# Reshaping a minibinder against xylose isomerase

The target was a xylose isomerase from Planctomycetota, or possibly one domain of it. Its binding site combined strands, loops and parts of helices, with both nonpolar and positively charged side chains.

Target sequence: MNLEYAVDRLYEVGWLPMVGMELETLPDGRRYPSVLAVQREFARAGLELAIKHNLMFNCYRATWGPAGEPLDERHAADERHGTVVGACEREAAVYALAQLHEAQLRAAHSERQLASATA

Starting minibinder, 94 residues: SSVEEFLSKSNDEDFDELLKEIAEAIKNMSKDEFFNFLDELEEKSKKGKAKLSSRVVYIIKAFVEDYKARQRGEELDYEYIKKKAKEFLEALSQ

Co-folded model of the target and the binder:
């Protein structure tokens, strides 16, 4: 149930499955990236994704930021940092990927605005 | 210091008052602050350096369930949280 909502959010931000990507399948037939596929997407963007299981409160926290930097140096989300929580590792990873795509869309919009101003 | 006050809460309080106190503390935290705090509680608990009452743990779990259910919710759903907390505590007593 929660994973289905996370997959909904991922598609809402414009993510589409790519050929050769490791995909898993929901009971309703929709495809979504595996945890490993998500981690590779972050790495391709120069970022690192860490997922920690908080056993005490039964939640998975996905934290991401620039590769090679401590993940806890920044407290606010921006185009290069973020955190999400899910009920399982898959859900947290999918939410994190959706968050990354939202940040990329914002950055692309800003670049177009800047390019228009300088042209 | 509000984090330290949160850690000092106990099972001795009335359930509704305890829920309100925890809610007030969490309301003043950003999402990142809240989940960083939960990670710290788990780490300290594993090392035996912090002990939370079971009621406090289950109330906090209910806030986590609310967060997961609301996805990106900015406001807390106290009715949902209260329901989940009571469900957790009833299951424990059986």
């Amino acid at each position: 149930m929660n994973l289905e909502y996370a997959v909904d959010r991922l598609y809402e931000v414009g993510w589409l499955p790519m050929v050769g990507m490791e995909l898993e399948t929901l009971p309703d037939g929709r495809r979504y990236p595996s945890v490993l596929a998500v981690q590779r997407e972050f790495a391709r963007a120069g970022l690192e994704l860490a997922i920690k299981h908080n056993l005490m409160f039964n939640c998975y926290r996905a934290t991401w930021g620039p590769a090679g930097e401590p993940l806890d140096e920044r407290h606010a989300a921006d185009e290069r940092h973020g955190t999400v929580v899910g009920a399982c590792e898959r859900e947290a990873a999918v939410y994190a990927l959706a968050q990354l795509h939202e940040a990329q869309l914002r950055a692309a919009h800003s670049e177009r605005q800047l390019a228009s101003a300088t042209a | 210091s509000s984090v330290e006050e949160f850690l000092s809460k106990s099972n001795d309080e009335d359930f509704d008052e305890l829920l309100k106190e925890i809610a007030e503390a969490i309301k003043n935290m950003s999402k990142d602050e809240f989940f960083n705090f939960l990670d710290e509680l788990e780490e300290k608990s594993k090392k035996g350096k912090a002990k939370l009452s079971s009621r406090v743990v289950y109330i906090i779990k209910a806030f986590v369930e609310d967060y997961k259910a609301r996805q990106r919710g900015e406001e807390l759903d106290y009715e949902y949280i209260k329901k989940k907390a009571k469900e957790f505590l009833e299951a424990l007593s059986q």

Binder helices 3 and 4 faced the site, which included the target loop L55–F57 and the target strand residues K52, C59, R61 and V85. Below, residues belong to the binder unless labeled as the target's. All structures and outcomes came from a predictive model, and none was measured in an experiment.

## 1. D39E and K68I

In the starting design, D39 formed salt bridges with target K52 and R61 and a hydrogen bond with target N54. K68 touched target A87 and hydrogen-bonded to the backbone of target N58. Replacing both was predicted to boost binding, and this mutant became the running best. E39 kept the bridge to target K52, though near the like-charged target E73, while I68 lay against target N2, V85 and A87. Added nonpolar contact may have outweighed the lost polar bonds.

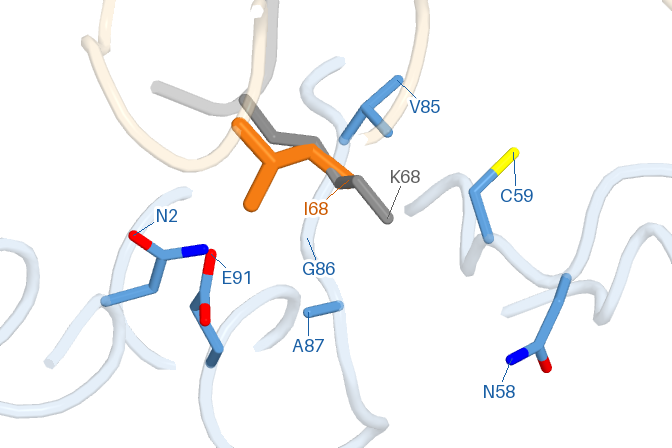
K68I near target N2, V85 and A87, with the old side chain gray, the new one orange and target residues blue. In every panel, a dashed line is a polar contact in that particular model; the text follows the consensus of the predictions, so the two can differ.

## 2. L38G and E40D

On helix 3, L38 rested against target F57, while E40 had no steady partner. The mutant was expected to reduce affinity sharply and was discarded. The model could not place it reliably. Glycine removes the side chain and tends to loosen helices, either of which could have contributed.

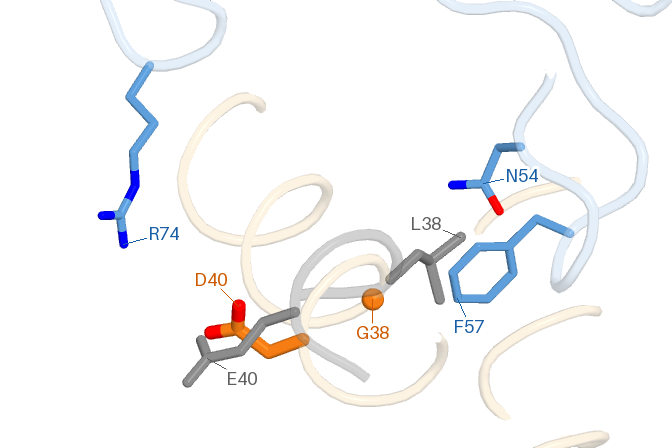
L38G and E40D, shown with target N54, F57 and R74.

## 3. E39M and I60F

E39 paired with target K52, and I60 on helix 4 touched target F57. This combination was computed to be unfavorable and was dropped. M39 met target E73 and R74, while F60 stayed on target F57. Losing the charge pair or crowding the ring may have cost more than a new bridge from E43 to target R74 returned.

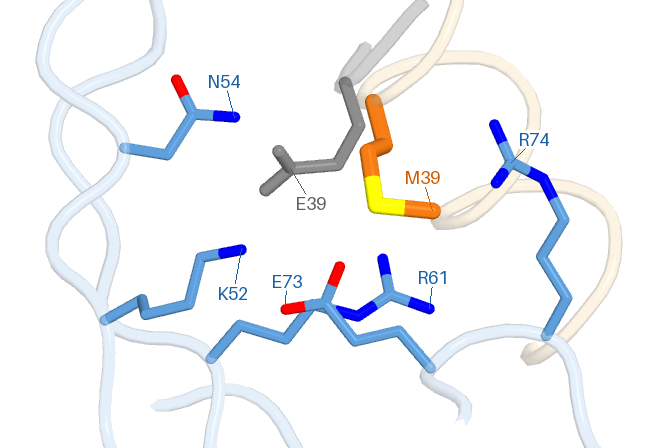
E39M among target K52, E73 and R74.

## 4. L38V and V64I

L38 contacted target F57, and V64 on helix 4 contacted target C59. By the model, the mutant was less likely to bind, so the running best stood. V38 still touched target F57, and I64 reached both target F57 and C59. These contacts did not explain the decline, although valine suits helices less well than leucine.

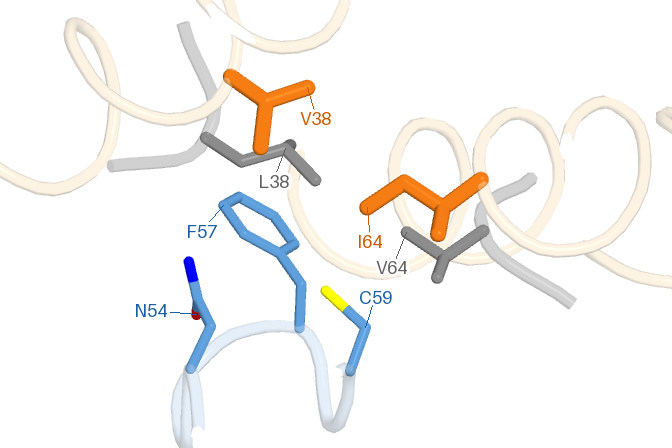
V64I and L38V beside target N54, F57 and C59.

## 5. F35M and L38V

F35 on helix 3 covered target C59 and V85, while L38 met target F57. The replacements were predicted to be harmful and were not kept. M35 retained only target V85, and V38 remained on target F57. As the replacement shared with the previous mutant, L38V was a plausible but unproven cause.

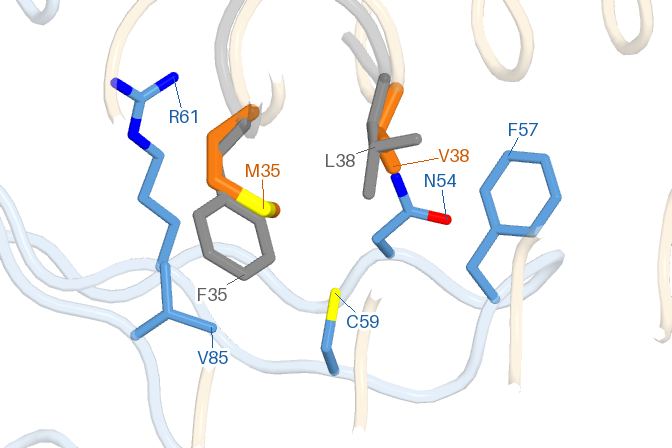
F35M and L38V with target F57, C59 and V85.

## 6. E39Q and K61A

E39 bridged to target K52, and K61 on helix 4 lay along target F57. Removing both charges was predicted to diminish binding, and the mutant was set aside. No dependable arrangement of the complex emerged. Glutamine cannot form a salt bridge and alanine has little reach, so either loss might have mattered.

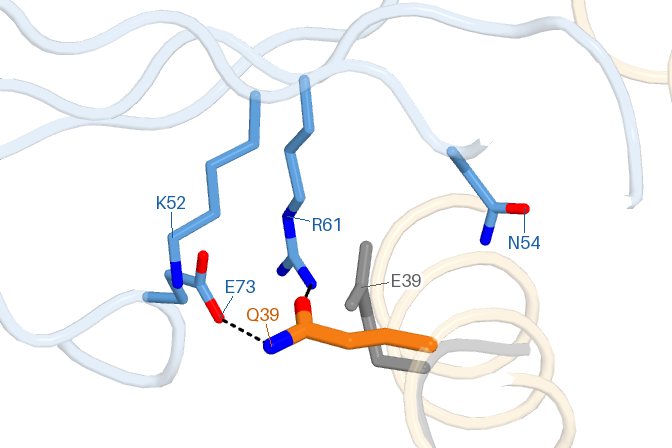
E39Q near target K52, R61 and E73.

## 7. L38R

This single replacement altered the leucine lying against target F57. It was computed to be strongly unfavorable, and L38 stayed. The binder's placement became uncertain, suggesting that a long, charged side chain fitted poorly in this nonpolar spot.

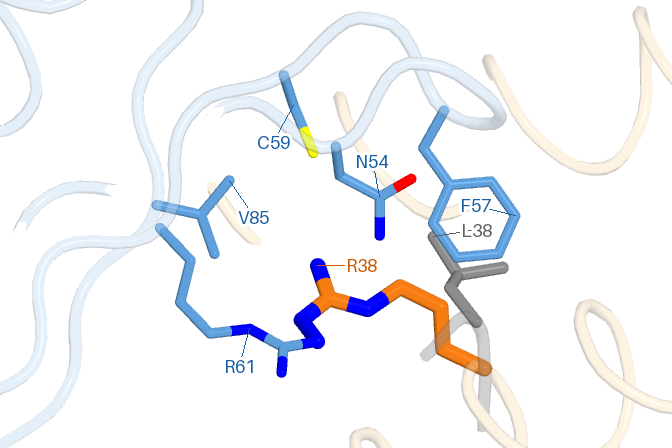
L38R with target N54, F57 and R61.

## 8. N36D

N36 on helix 3 hydrogen-bonded to target R61. Aspartate there was expected to enhance affinity and entered the running best. D36 formed salt bridges with target R61 and R74, and D32 also paired with target R61. Adding negative charge without bulk probably suited this basic patch.

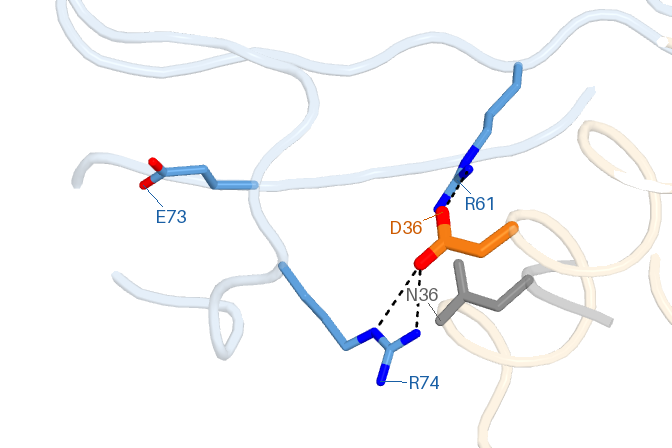
N36D beside target R61, E73 and R74.

## 9. V64I and A91E

V64 touched target C59, whereas A91 on helix 5 made no lasting target contact. The model rated this mutant more likely to bind, and both replacements were carried forward. I64 spanned target F57 and C59, and the loop residue L52 also reached target F57. E91 stayed out of contact. Fuller packing around the ring was a likely reason, though neither replacement was tested alone.

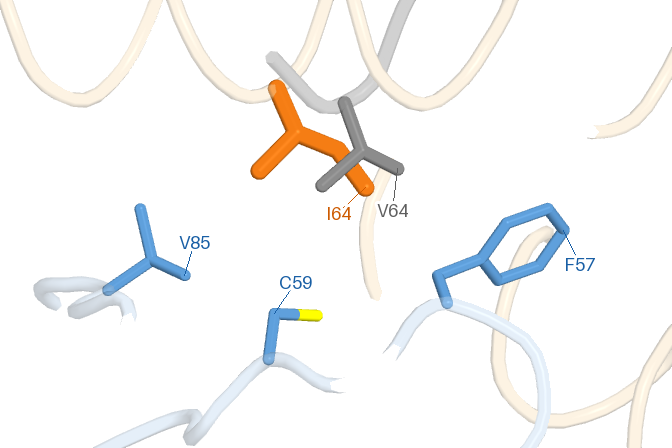
V64I near target F57, C59 and V85.

## 10. F35M and L38V

This pair recurred in a new background, where F35 touched target R61 and V85. L38 met target F57, and its backbone hydrogen-bonded to target N54. The mutant was expected to reduce affinity and was discarded. M35 kept its predecessor's partners, but V38 lacked the bond to target N54, and L52 left target F57. The shorter, branched valine may have unsettled the fit around the target loop.

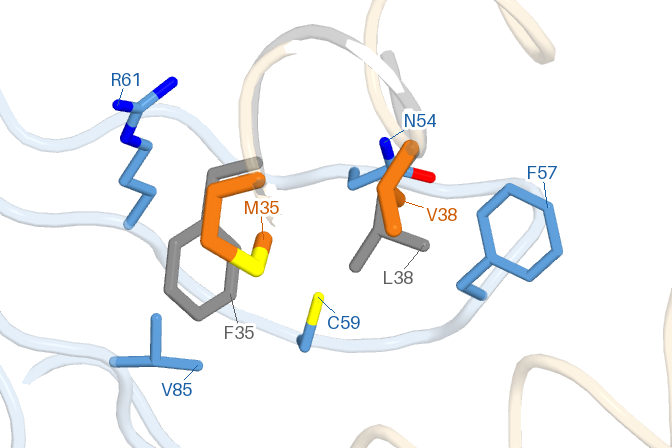
F35M and L38V with target N54, F57, R61 and V85.

## 11. V57K and Y67S

On helix 4, V57 touched target F57 and Y67 grazed target V85. Together the replacements were predicted to be helpful, giving a new running best. K57 and S67 kept the same respective partners, so the contacts offered no clear explanation.

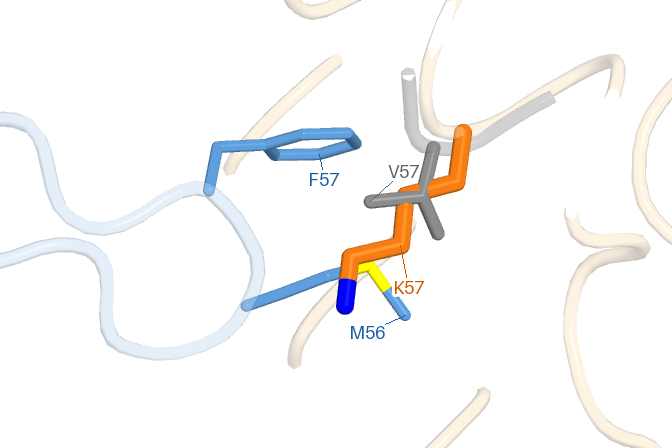
Binder V57K beside target M56 and F57.

## 12. K57I and I64V

K57 lay against target F57, and I64 against target F57 and C59. This mutant was predicted to diminish binding and was not retained. I57 still met the ring, but V64 reached only target C59, and K61 lost a hydrogen bond to the backbone of target F57. Together with mutant 9, this suggested that isoleucine's extra carbon was useful at position 64.

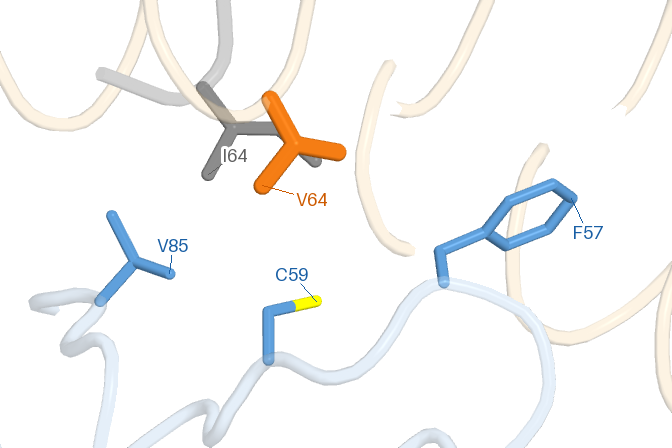
I64V with target F57, C59 and V85.

## 13. D32N and D36N

Both helix 3 aspartates formed salt bridges with target R61, and D32 also hydrogen-bonded to target T83. The amides were predicted to be harmless but brought no clear gain, so the aspartates remained. N32 hydrogen-bonded to the backbone of target H75 and N36 to target R61, while F35 gained target T83 and V84. These contacts perhaps compensated for the charge that had seemed useful in mutant 8.

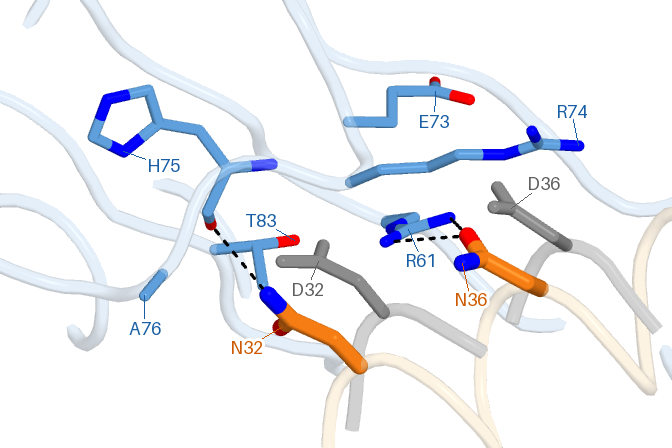
D32N and D36N near target R61, H75 and T83.

## 14. L38Q and E42L

L38 engaged target N54 and F57. One turn along, E42 touched target N54 and M56 and hydrogen-bonded to the backbone of target L55. The mutant was far less likely to bind, by the model, and was dropped. Its position on the target was unresolved. Glutamine probably suited the aromatic neighbor poorly, and a leucine side chain could not supply the glutamate's hydrogen bond.

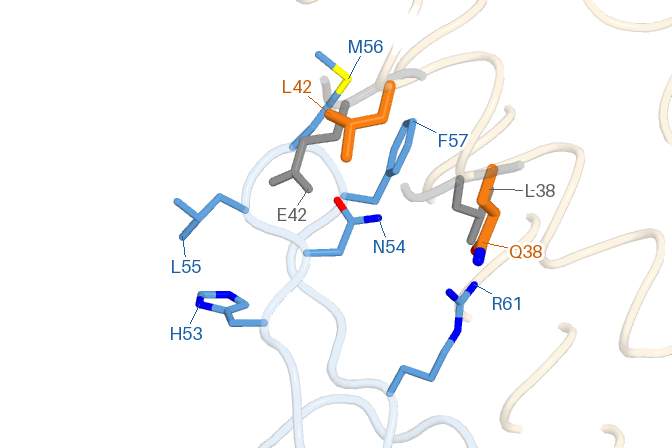
E42L and L38Q with target N54, L55, M56 and F57.

## 15. L52F and E65D

L52 nestled against target M56 and F57, and E65 on helix 4 touched target M1. The pair was computed to be highly unfavorable, leaving the running best unchanged. F52 kept only target M56, and D65 had no steady partner. The bulkier ring may have fitted poorly, though the shorter acid could also have contributed.

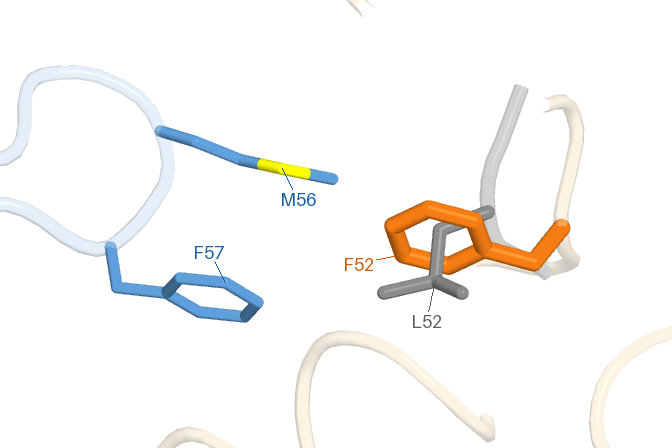
L52F beside target M56 and F57.

## 16. F35M and S45V

F35 rested on target R61 and V85, while S45, farther along helix 3, only brushed target M56. The replacements were predicted to boost binding, and both were kept. M35 held the same partners, V45 settled against target M56, and R72 gained contact with target R9 and Y95. Better nonpolar cover of target M56 was a plausible reason. Methionine at 35 appeared acceptable without L38V, but its own effect was never isolated.

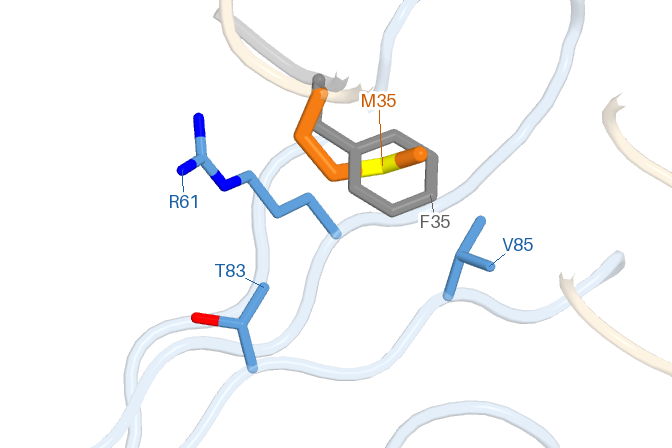
F35M with target R61, T83 and V85.

## What the predictions favored

Mutant 16 was the overall best, expected to have much greater affinity than the start. It carried F35M, N36D, D39E, S45V, V57K, V64I, Y67S, K68I and A91E.

Final sequence: SSVEEFLSKSNDEDFDELLKEIAEAIKNMSKDEFMDFLEELEEKVKKGKAKLSSRVKYIIKAFIEDSIARQRGEELDYEYIKKKAKEFLEELSQ

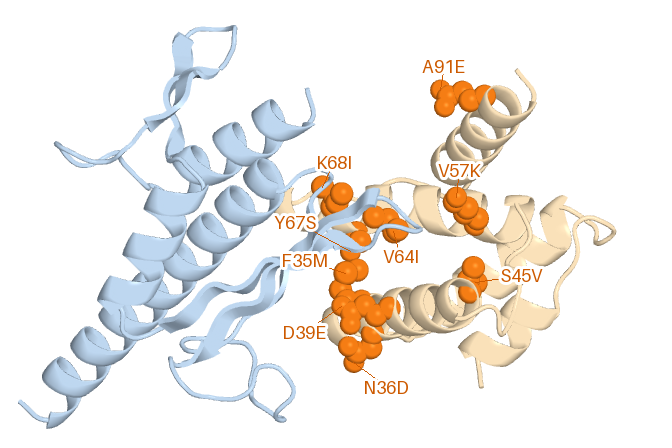
The final complex, with the target pale blue, the binder pale orange and side chains that differ from the start as orange spheres.

The predictions favored aliphatic side chains around target F57: leucine at binder positions 38, 41 and 52, and isoleucine at 60 and 64. V45 extended this surface to target M56, while M35 and I68 covered target V85.

Alongside, they favored acids at 36 and 39 facing target R61 and K52, although asparagines at 32 and 36 together did about as well. E42 and Q71 supplied hydrogen bonds to the target backbone.

Above all, the predictions argued against replacing L38, since every mutant that did so fared worse. They also disfavored mutants with phenylalanine at 52 or 60, a neutral residue at 39 or leucine at 42, though each of these was seen only with a second replacement.